# Shaping a minibinder against a YgjP-like metallopeptidase

The target is a YgjP-like metallopeptidase domain-containing protein from Faecalicoccus, possibly one domain of the full protein. Its site spans a helix bearing both nonpolar and charged side chains, along with nearby loops and strands.

Target sequence: MYLRVKEGKIVVTAPFWASDKQINGFIDKHAEWIQKKLLDKNIFLKDGDTITILGNPFQISFTENLIDIEDHQIWIPNDQKIFQAFLIERTKKYLYSRFQELSSQMQISGIKLKFGFYKTKWGSYHPKTNCIRLNMNLIFTDKECIDAILIHELCHVRFQNHQKEFYQEVEKWMPSYRKAVRRLRTYSIPKIK

The binder has 63 residues, forming two helices and a short tail.

Starting sequence: SMAEADAYFSAALSLLLALMNDGSLSKEERQQAREIFKKVLDEYEKALDEDDKAEQAKGSSFQ

Predicted structure:
């Protein structure tokens, strides 16, 4: 669990599974540090701010009554839990749709797709259950980075290790794979639970 | 099951979105809907974590 202060607001970076009680307890423990940091200016979540999702900029407009997304605008209550839920649903929809497209192109079927928040991985393939797991934090990267992870995990259906043949197959489907992986390493994965 | 948890979360979020946009509801009713939904979100996040732990992997992963 991370704590930052931006533009006069407290920003807690927490796993989506952290409870309000756990978050509030963390804030209470750091009350003096929080007060000191609130004197610094850095606002992340302000009405009219821009957030990049899937490489696309969206302007956030806080509202009490509407949750909507149109024309590079997100209309959502100023409530971190509601915002997190919106992002979860959008992430699952995009990742699932892209997974279906790529698996169809690669002629791979019967793979279960699951989602989660992971500390040390962007994705994994589990042959015993025939399942690919994707980190929902991929939503904050870009579409090419997401393709690199998906193609990587789908190639594990055919090659279970990272030998030469594995990477030859990956690069056959995605010639830009190495470039995307290099860019993916510039994104942070939260190290909290 | 995780499939049931996914379906329940999606249905609950869809209901929340409909209620937030329903002009016939008061501010208080919308706020109550949001508070109920936050409990659903908490349970869904627990389900995600438990499902991952149950499948503790020897699978290949991108790190």
């Amino acid at each position: 669990m991370y704590l930052r202060v931006k533009e006069g607001k407290i920003v807690v970076t927490a796993p989506f599974w952290a409870s309000d009680k756990q978050i509030n307890g963390f804030i209470d423990k750091h009350a003096e540090w929080i007060q000191k940091k609130l004197l610094d200016k850095n606002i992340f979540l302000k009405d009219g701010d821009t957030i990049t999702i899937l490489g696309n900029p969206f302007q956030i407009s806080f509202t009490e009554n509407l949750i909507d997304i149109e024309d590079h605008q997100i209309w959502i209550p100023n409530d971190q839990k509601i915002f997190q839920a919106f992002l979860i649903e959008r992430t699952k929809k995009y990742l699932y749709s892209r997974f279906q497209e790529l698996s169809s192109q690669m002629q791979i079927s019967g793979i279960k797709l699951k989602f989660g928040f992971y500390k040390t991985k962007w994705g994994s393939y589990h042959p015993k259950t025939n399942c690919i797991r994707l980190n929902m934090n991929l939503i904050f990267t870009d579409k090419e980075c997401i393709d690199a992870i998906l193609i990587h995990e789908l190639c594990h259906v055919r090659f279970q290790n990272h030998q030469k043949e594995f990477y030859q197959e990956v690069e056959k489907w995605m010639p830009s794979y190495r470039k995307a992986v290099r860019r993916l390493r510039t994104y942070s994965i939260p190290k909290i639970k | 099951s995780m499939a049931e948890a996914d379906a329940y979360f999606s249905a609950a979020l869809s209901l929340l979105l409909a209620l937030m946009n329903d002009g016939s509801l008061s501010k208080e009713e919308r706020q109550q809907a949001r508070e109920i939904f936050k409990k659903v979100l908490d349970e869904y996040e627990k389900a995600l974590d438990e499902d991952d732990k149950a499948e503790q992997a020897k699978g290949s992963s991108f790190q």

All structures and binding outcomes here are computational predictions, not measurements. Each trial makes substitutions in the incumbent, the best design so far, and these carry forward only if the variant outperforms it.

## The central helix and its surroundings

Trial 1 combines F9->E and K53->E. On the binder's first helix, F9 rests against target A85 and I88, while K53 on the second has no lasting partner. The variant scores far below the incumbent, with no reliably placed complex. A charge on this nonpolar patch is a plausible cause, though the substitutions are not tested separately.

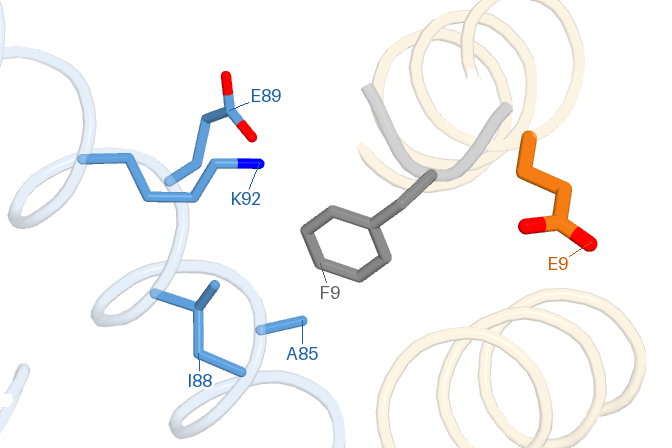
F9->E overlaid on the earlier pose, with the old side chain gray, the new one orange, and target A85, I88, E89 and K92 blue. These views use one predicted model apiece and draw its polar contacts as dashes; the discussion ignores those that don't recur across predictions.

Trial 2 makes R30->K and F62->S. Binder R30 hydrogen-bonds to target N65, and the tail's F62 nestles among target residues including W122, I149 and Y177. The pair is predicted to boost binding and becomes the incumbent. The pose shifts: K30 bonds to the backbone of N65, and S62 has no stable contact. Binder M20 gains target L66 and I67, and binder N21 bonds to the I67 backbone, so a closer fit on this loop may outweigh the lost tail contacts.

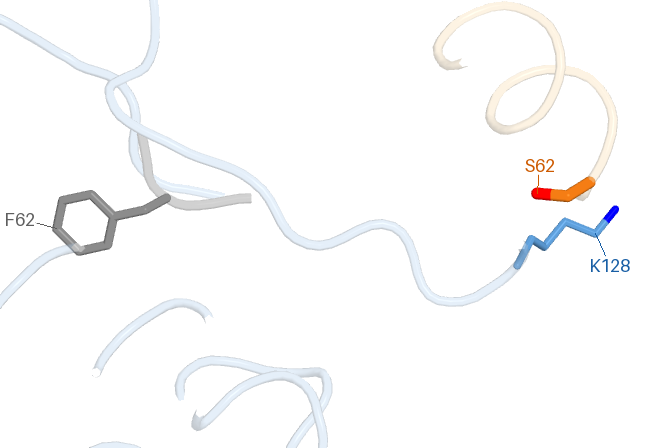
F62->S near target K128, with the old binder overlaid on the new pose.

Trial 3 tries D6->L and N21->S on the first helix. D6 forms a salt bridge with target K92, and N21 bonds to the backbone of target I67. This variant underperforms badly in silico and yields no trustworthy pose. Losing polar anchors at both ends of the helix may be responsible.

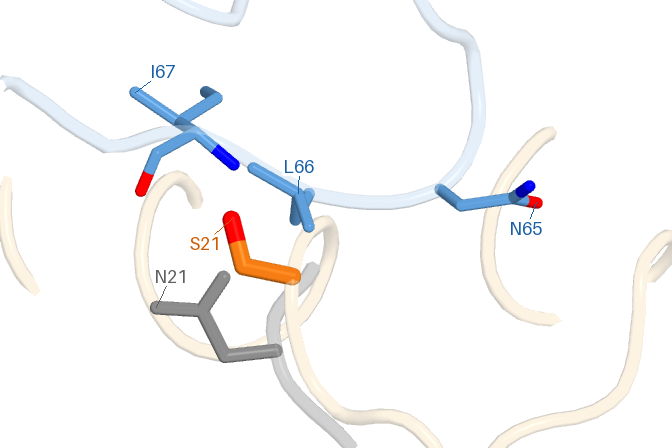
N21->S overlaid on the earlier pose, beside target N65, L66 and I67.

Trial 4 introduces D52->L and K58->Q late in the second helix. D52 touches target Y118 and pairs with R133, while K58 grazes target K128 and T129. Predicted binding is essentially unchanged, so the incumbent stays. L52 keeps Y118 but loses the salt bridge, perhaps offset by new packing of binder L48 against target F117.

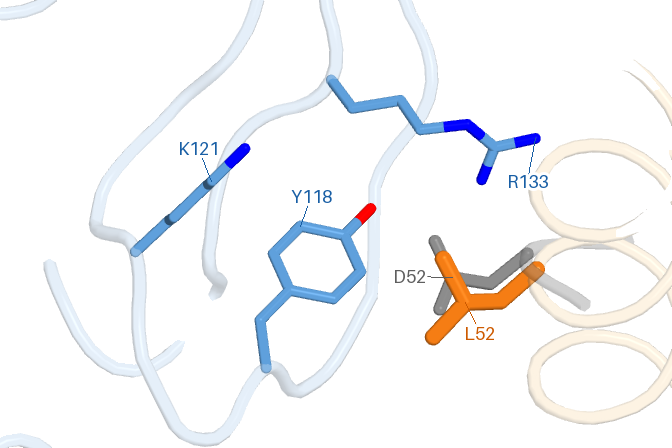
D52->L beside target Y118, K121 and R133.

## The binder's two helical faces

Trial 5 pairs D6->W with F9->I, replacing the partner of target K92 and the ring over target A85 and I88. The result falls far below the incumbent in silico, without a dependable pose. Tryptophan cannot form the salt bridge, and branched isoleucine may cover the patch poorly.

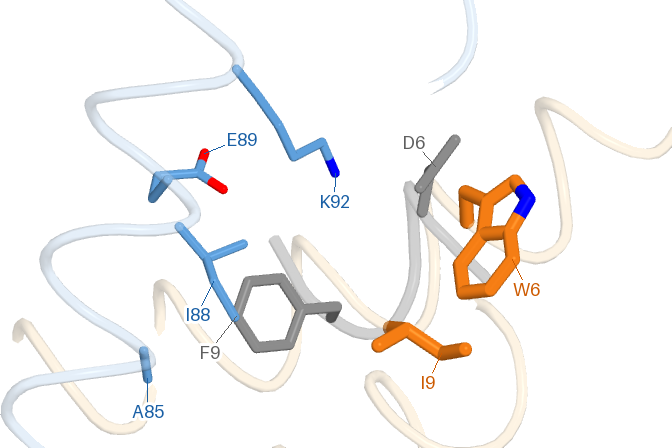
F9->I and D6->W overlaid on the earlier pose, with target A85, I88, E89 and K92.

Trial 6 makes L16->Y and L48->F. L16 brushes target I82, and L48 lies against target M136. Together they are predicted to diminish binding sharply, and no convincing pose emerges. One or both rings may be too bulky for the space a leucine fills.

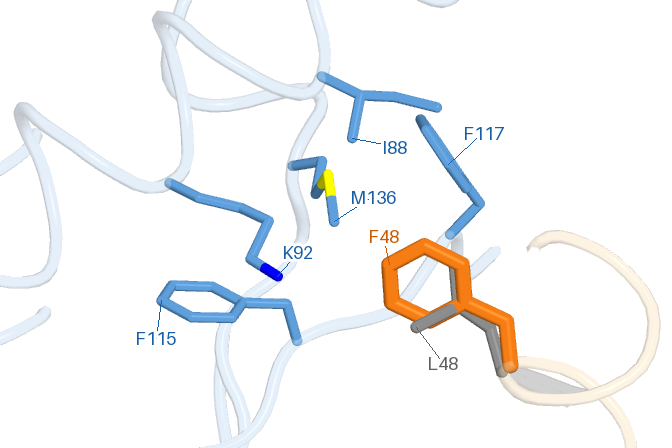
L48->F among target I88, K92, F115, F117 and M136.

Trial 7 tests D6->E and F37->W. D6 pairs with target K92, while F37 on the second helix covers target I82 and A85. The variant scores far below the incumbent, and its placement is uncertain. Since charge and aromatic character are preserved, added length or bulk is the likely problem.

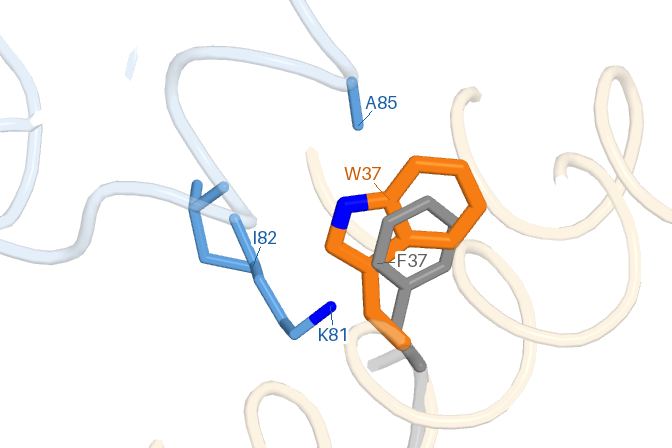
F37->W overlaid on the earlier pose, near target K81, I82 and A85.

Trial 8 changes the same ring with F37->M and adds S60->N at a tail position with no steady partner. It outperforms the incumbent in silico, and both substitutions carry forward. M37 holds target I82 and N60 stays free, while binder L16 settles onto I82 and binder L41 leaves target A85. Flexible methionine may let the helices seat better than a ring does, although its effect is not isolated.

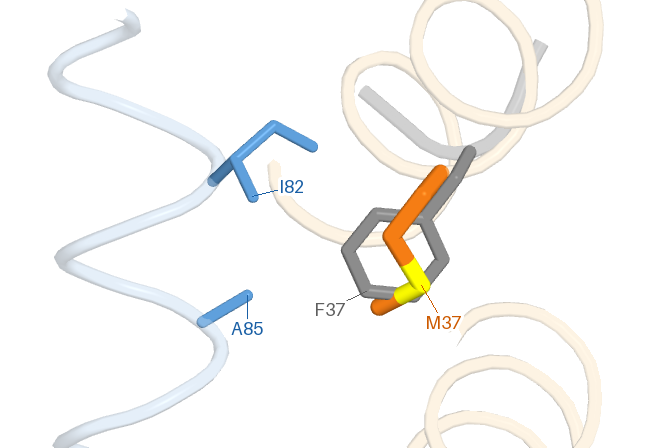
F37->M beside target I82 and A85.

Trial 9 combines Y44->Q and K58->Q. Y44 leans on target K92 and hydrogen-bonds to it, whereas K58 only skims target K128 and T129. Predicted binding drops steeply, leaving no credible pose. Because K58->Q appears harmless in trial 4, suspicion falls on losing the tyrosine's packing.

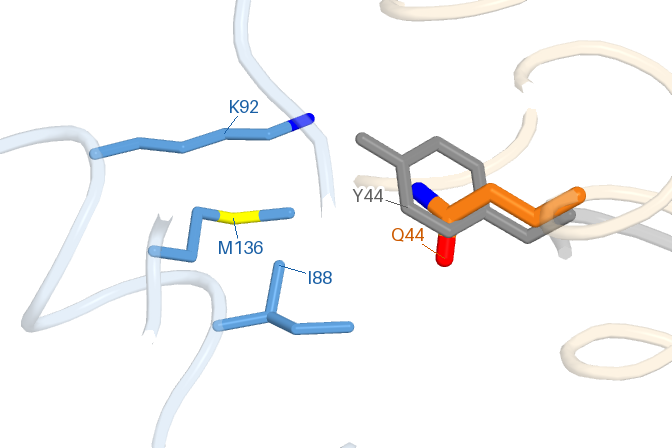
Y44->Q near target I88, K92 and M136.

## From the binder's tail to the central helix

Trial 10 makes K58->E and S62->F. K58 lies at the fringe of target K128 and T129, and S62 has no lasting contact. The variant scores below the incumbent. Neither new residue engages the target, so phenylalanine does not regain its starting pocket. Binder M20 loses target L66 and P77 while gaining N65, and binder N21 loses its backbone bond. The local contacts do not explain these distant changes.

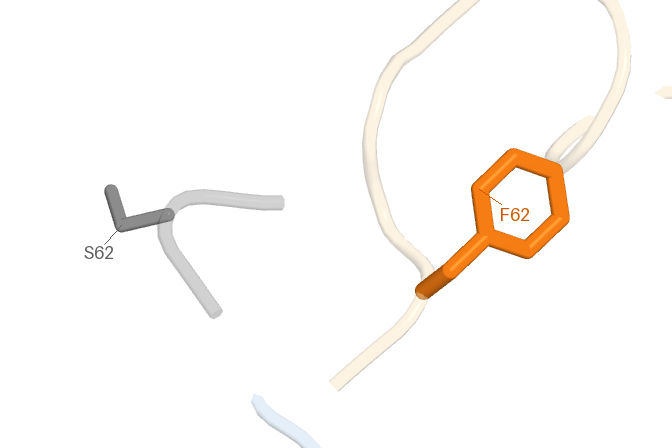
S62->F with the old binder overlaid on the new pose and no target residue close enough to draw.

Trial 11 tries F9->L and K27->L. F9 now spans target A85, I88 and E89, and K27 lightly meets target E64. The pair underperforms by a wide margin in silico. L9 retains only I88, and L27 merely grazes E64 and N65. Taken with trials 1 and 5, this suggests that the patch favors a broad ring at binder position 9.

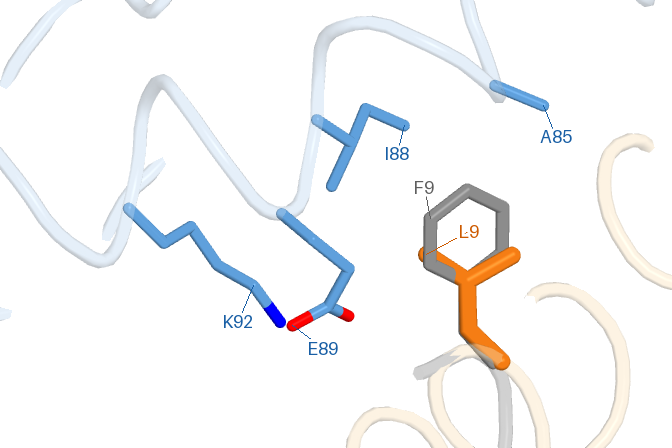
F9->L beside target A85, I88, E89 and K92.

Trial 12 introduces L41->I and Y44->R, at residues that lie against target K81 and K92, respectively. It scores far below the incumbent and cannot be docked with confidence. Arginine may be repelled by K92, and isoleucine's branching may suit the helix less well.

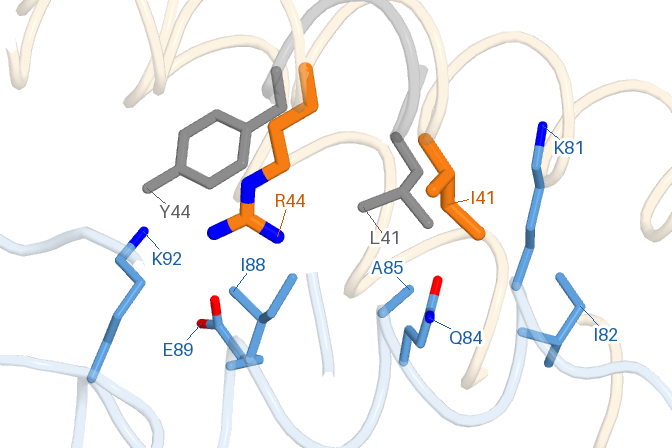
L41->I and Y44->R overlaid on the earlier pose, with target residues including K81, A85, I88 and K92.

## The flanking loops and strands

Trial 13 makes R34->Y and E55->Y. R34 bonds to the backbone of target E64 and touches P77 and I82. E55 rests on target H126, bonds to T129 and forms a salt bridge with R133. Binding is predicted to diminish greatly. Y34 keeps only the packing, Y55 bonds to H126 without the salt bridge, and binder M20 and N21 lose loop contacts. Weakened anchoring at either end could account for this.

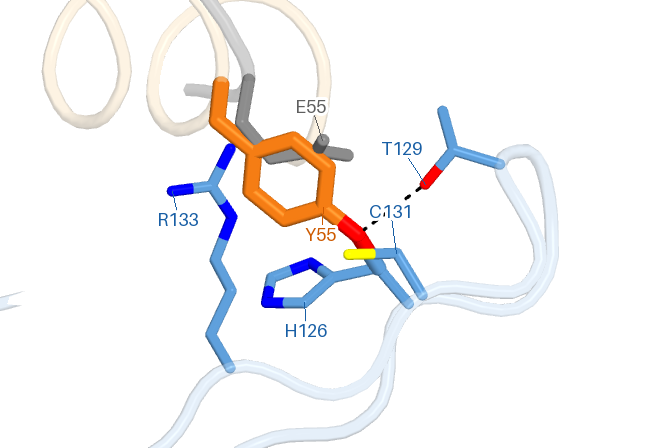
E55->Y among target H126, T129, C131 and R133.

Trial 14 pairs M20->S with D42->Q. M20 fits against target L66, I67 and P77, and D42 forms a salt bridge with target K81. The variant underperforms in silico. S20 scarcely reaches the loop, Q42 has no stable partner, and binder K30 loses its bond to target N65. Lost nonpolar contact and lost charge pairing may both contribute.

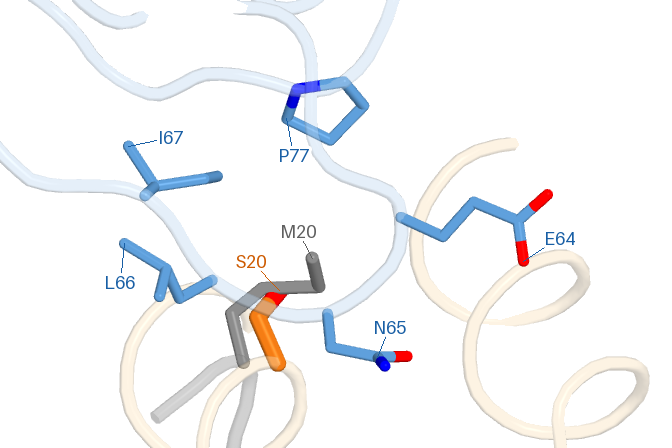
M20->S near target E64, N65, L66, I67 and P77.

Trial 15 tests E45->L and E55->D. E45 brushes target Q84 and K193, while E55 engages target H126, T129 and R133. It scores about level with the incumbent, which is retained. L45 makes only glancing contacts, and D55 forms salt bridges with target K114 and R133. Compared with trial 13, this suggests that charge matters more than length at position 55.

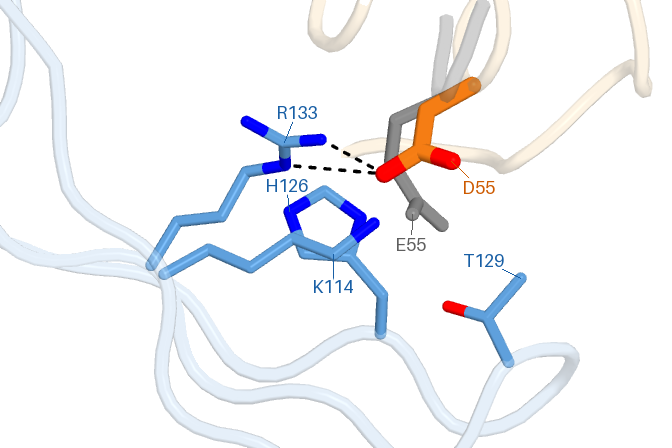
E55->D beside target K114, H126, T129 and R133.

Trial 16 combines L13->F and L17->V on the first helix. L13 contacts target A85 and E89, and L17 contacts target I67. The variant scores above the incumbent and replaces it. F13 adds target F86, while V17 keeps I67. Target K92 gains hydrogen bonds from binder D6 and S10 and loses the one from Y44. Added aromatic packing is a plausible reason, though valine may share the credit.

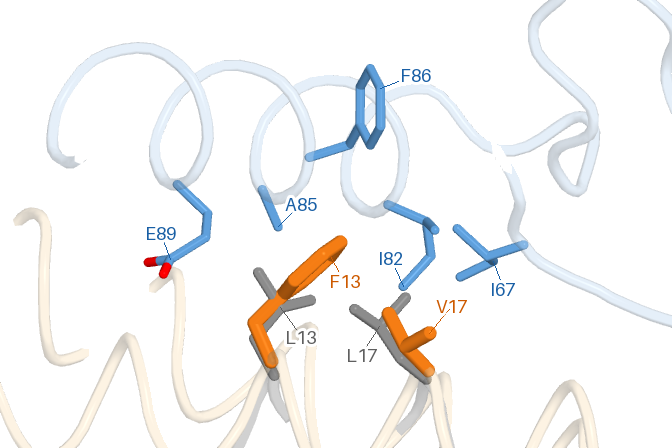
L13->F and L17->V with target I67, I82, A85, F86 and E89.

## The whole interface

The best design carries L13->F, L17->V, R30->K, F37->M, S60->N and F62->S. It scores far above the start and has a confidently predicted interface.

Final sequence: SMAEADAYFSAAFSLLVALMNDGSLSKEEKQQAREIMKKVLDEYEKALDEDDKAEQAKGNSSQ

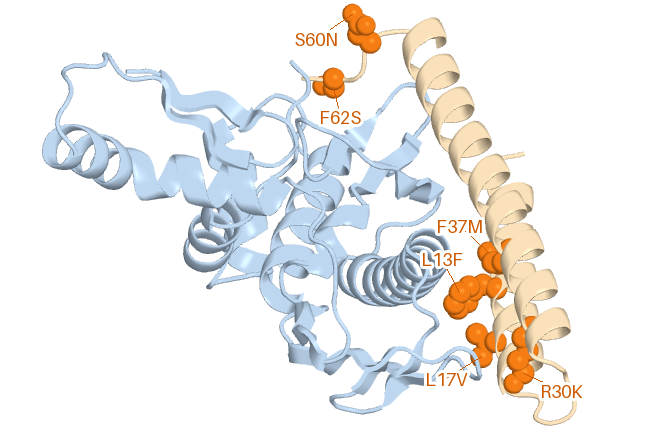
The final complex, with the target pale blue, the binder pale orange, and side chains that differ from the start as orange spheres.

Because substitutions come in pairs, preferences at single positions remain inferences. The predictions favor a nonpolar core on the target's central helix, with aromatic rings at binder positions 9 and 13, flexible methionine at 37 and leucines at 16 and 41. Binder Y44 and L48 extend this surface toward target K92, F117 and M136. The target loop around I67 suits a long nonpolar side chain at binder position 20 and hydrogen-bond donors at 21 and 30.

Around that core, the predictions favor complementary charges: binder D6 and D42 opposite target K92 and K81, binder R34 near target E64, and acids at binder positions 51 and 55 facing target R133. The salt bridge from binder D52 and the tail contacts appear dispensable. Changes to avoid are a charged or smaller residue at 9, bulkier rings at 16, 37 or 48, a short polar residue at 20, and replacement of D6 or Y44.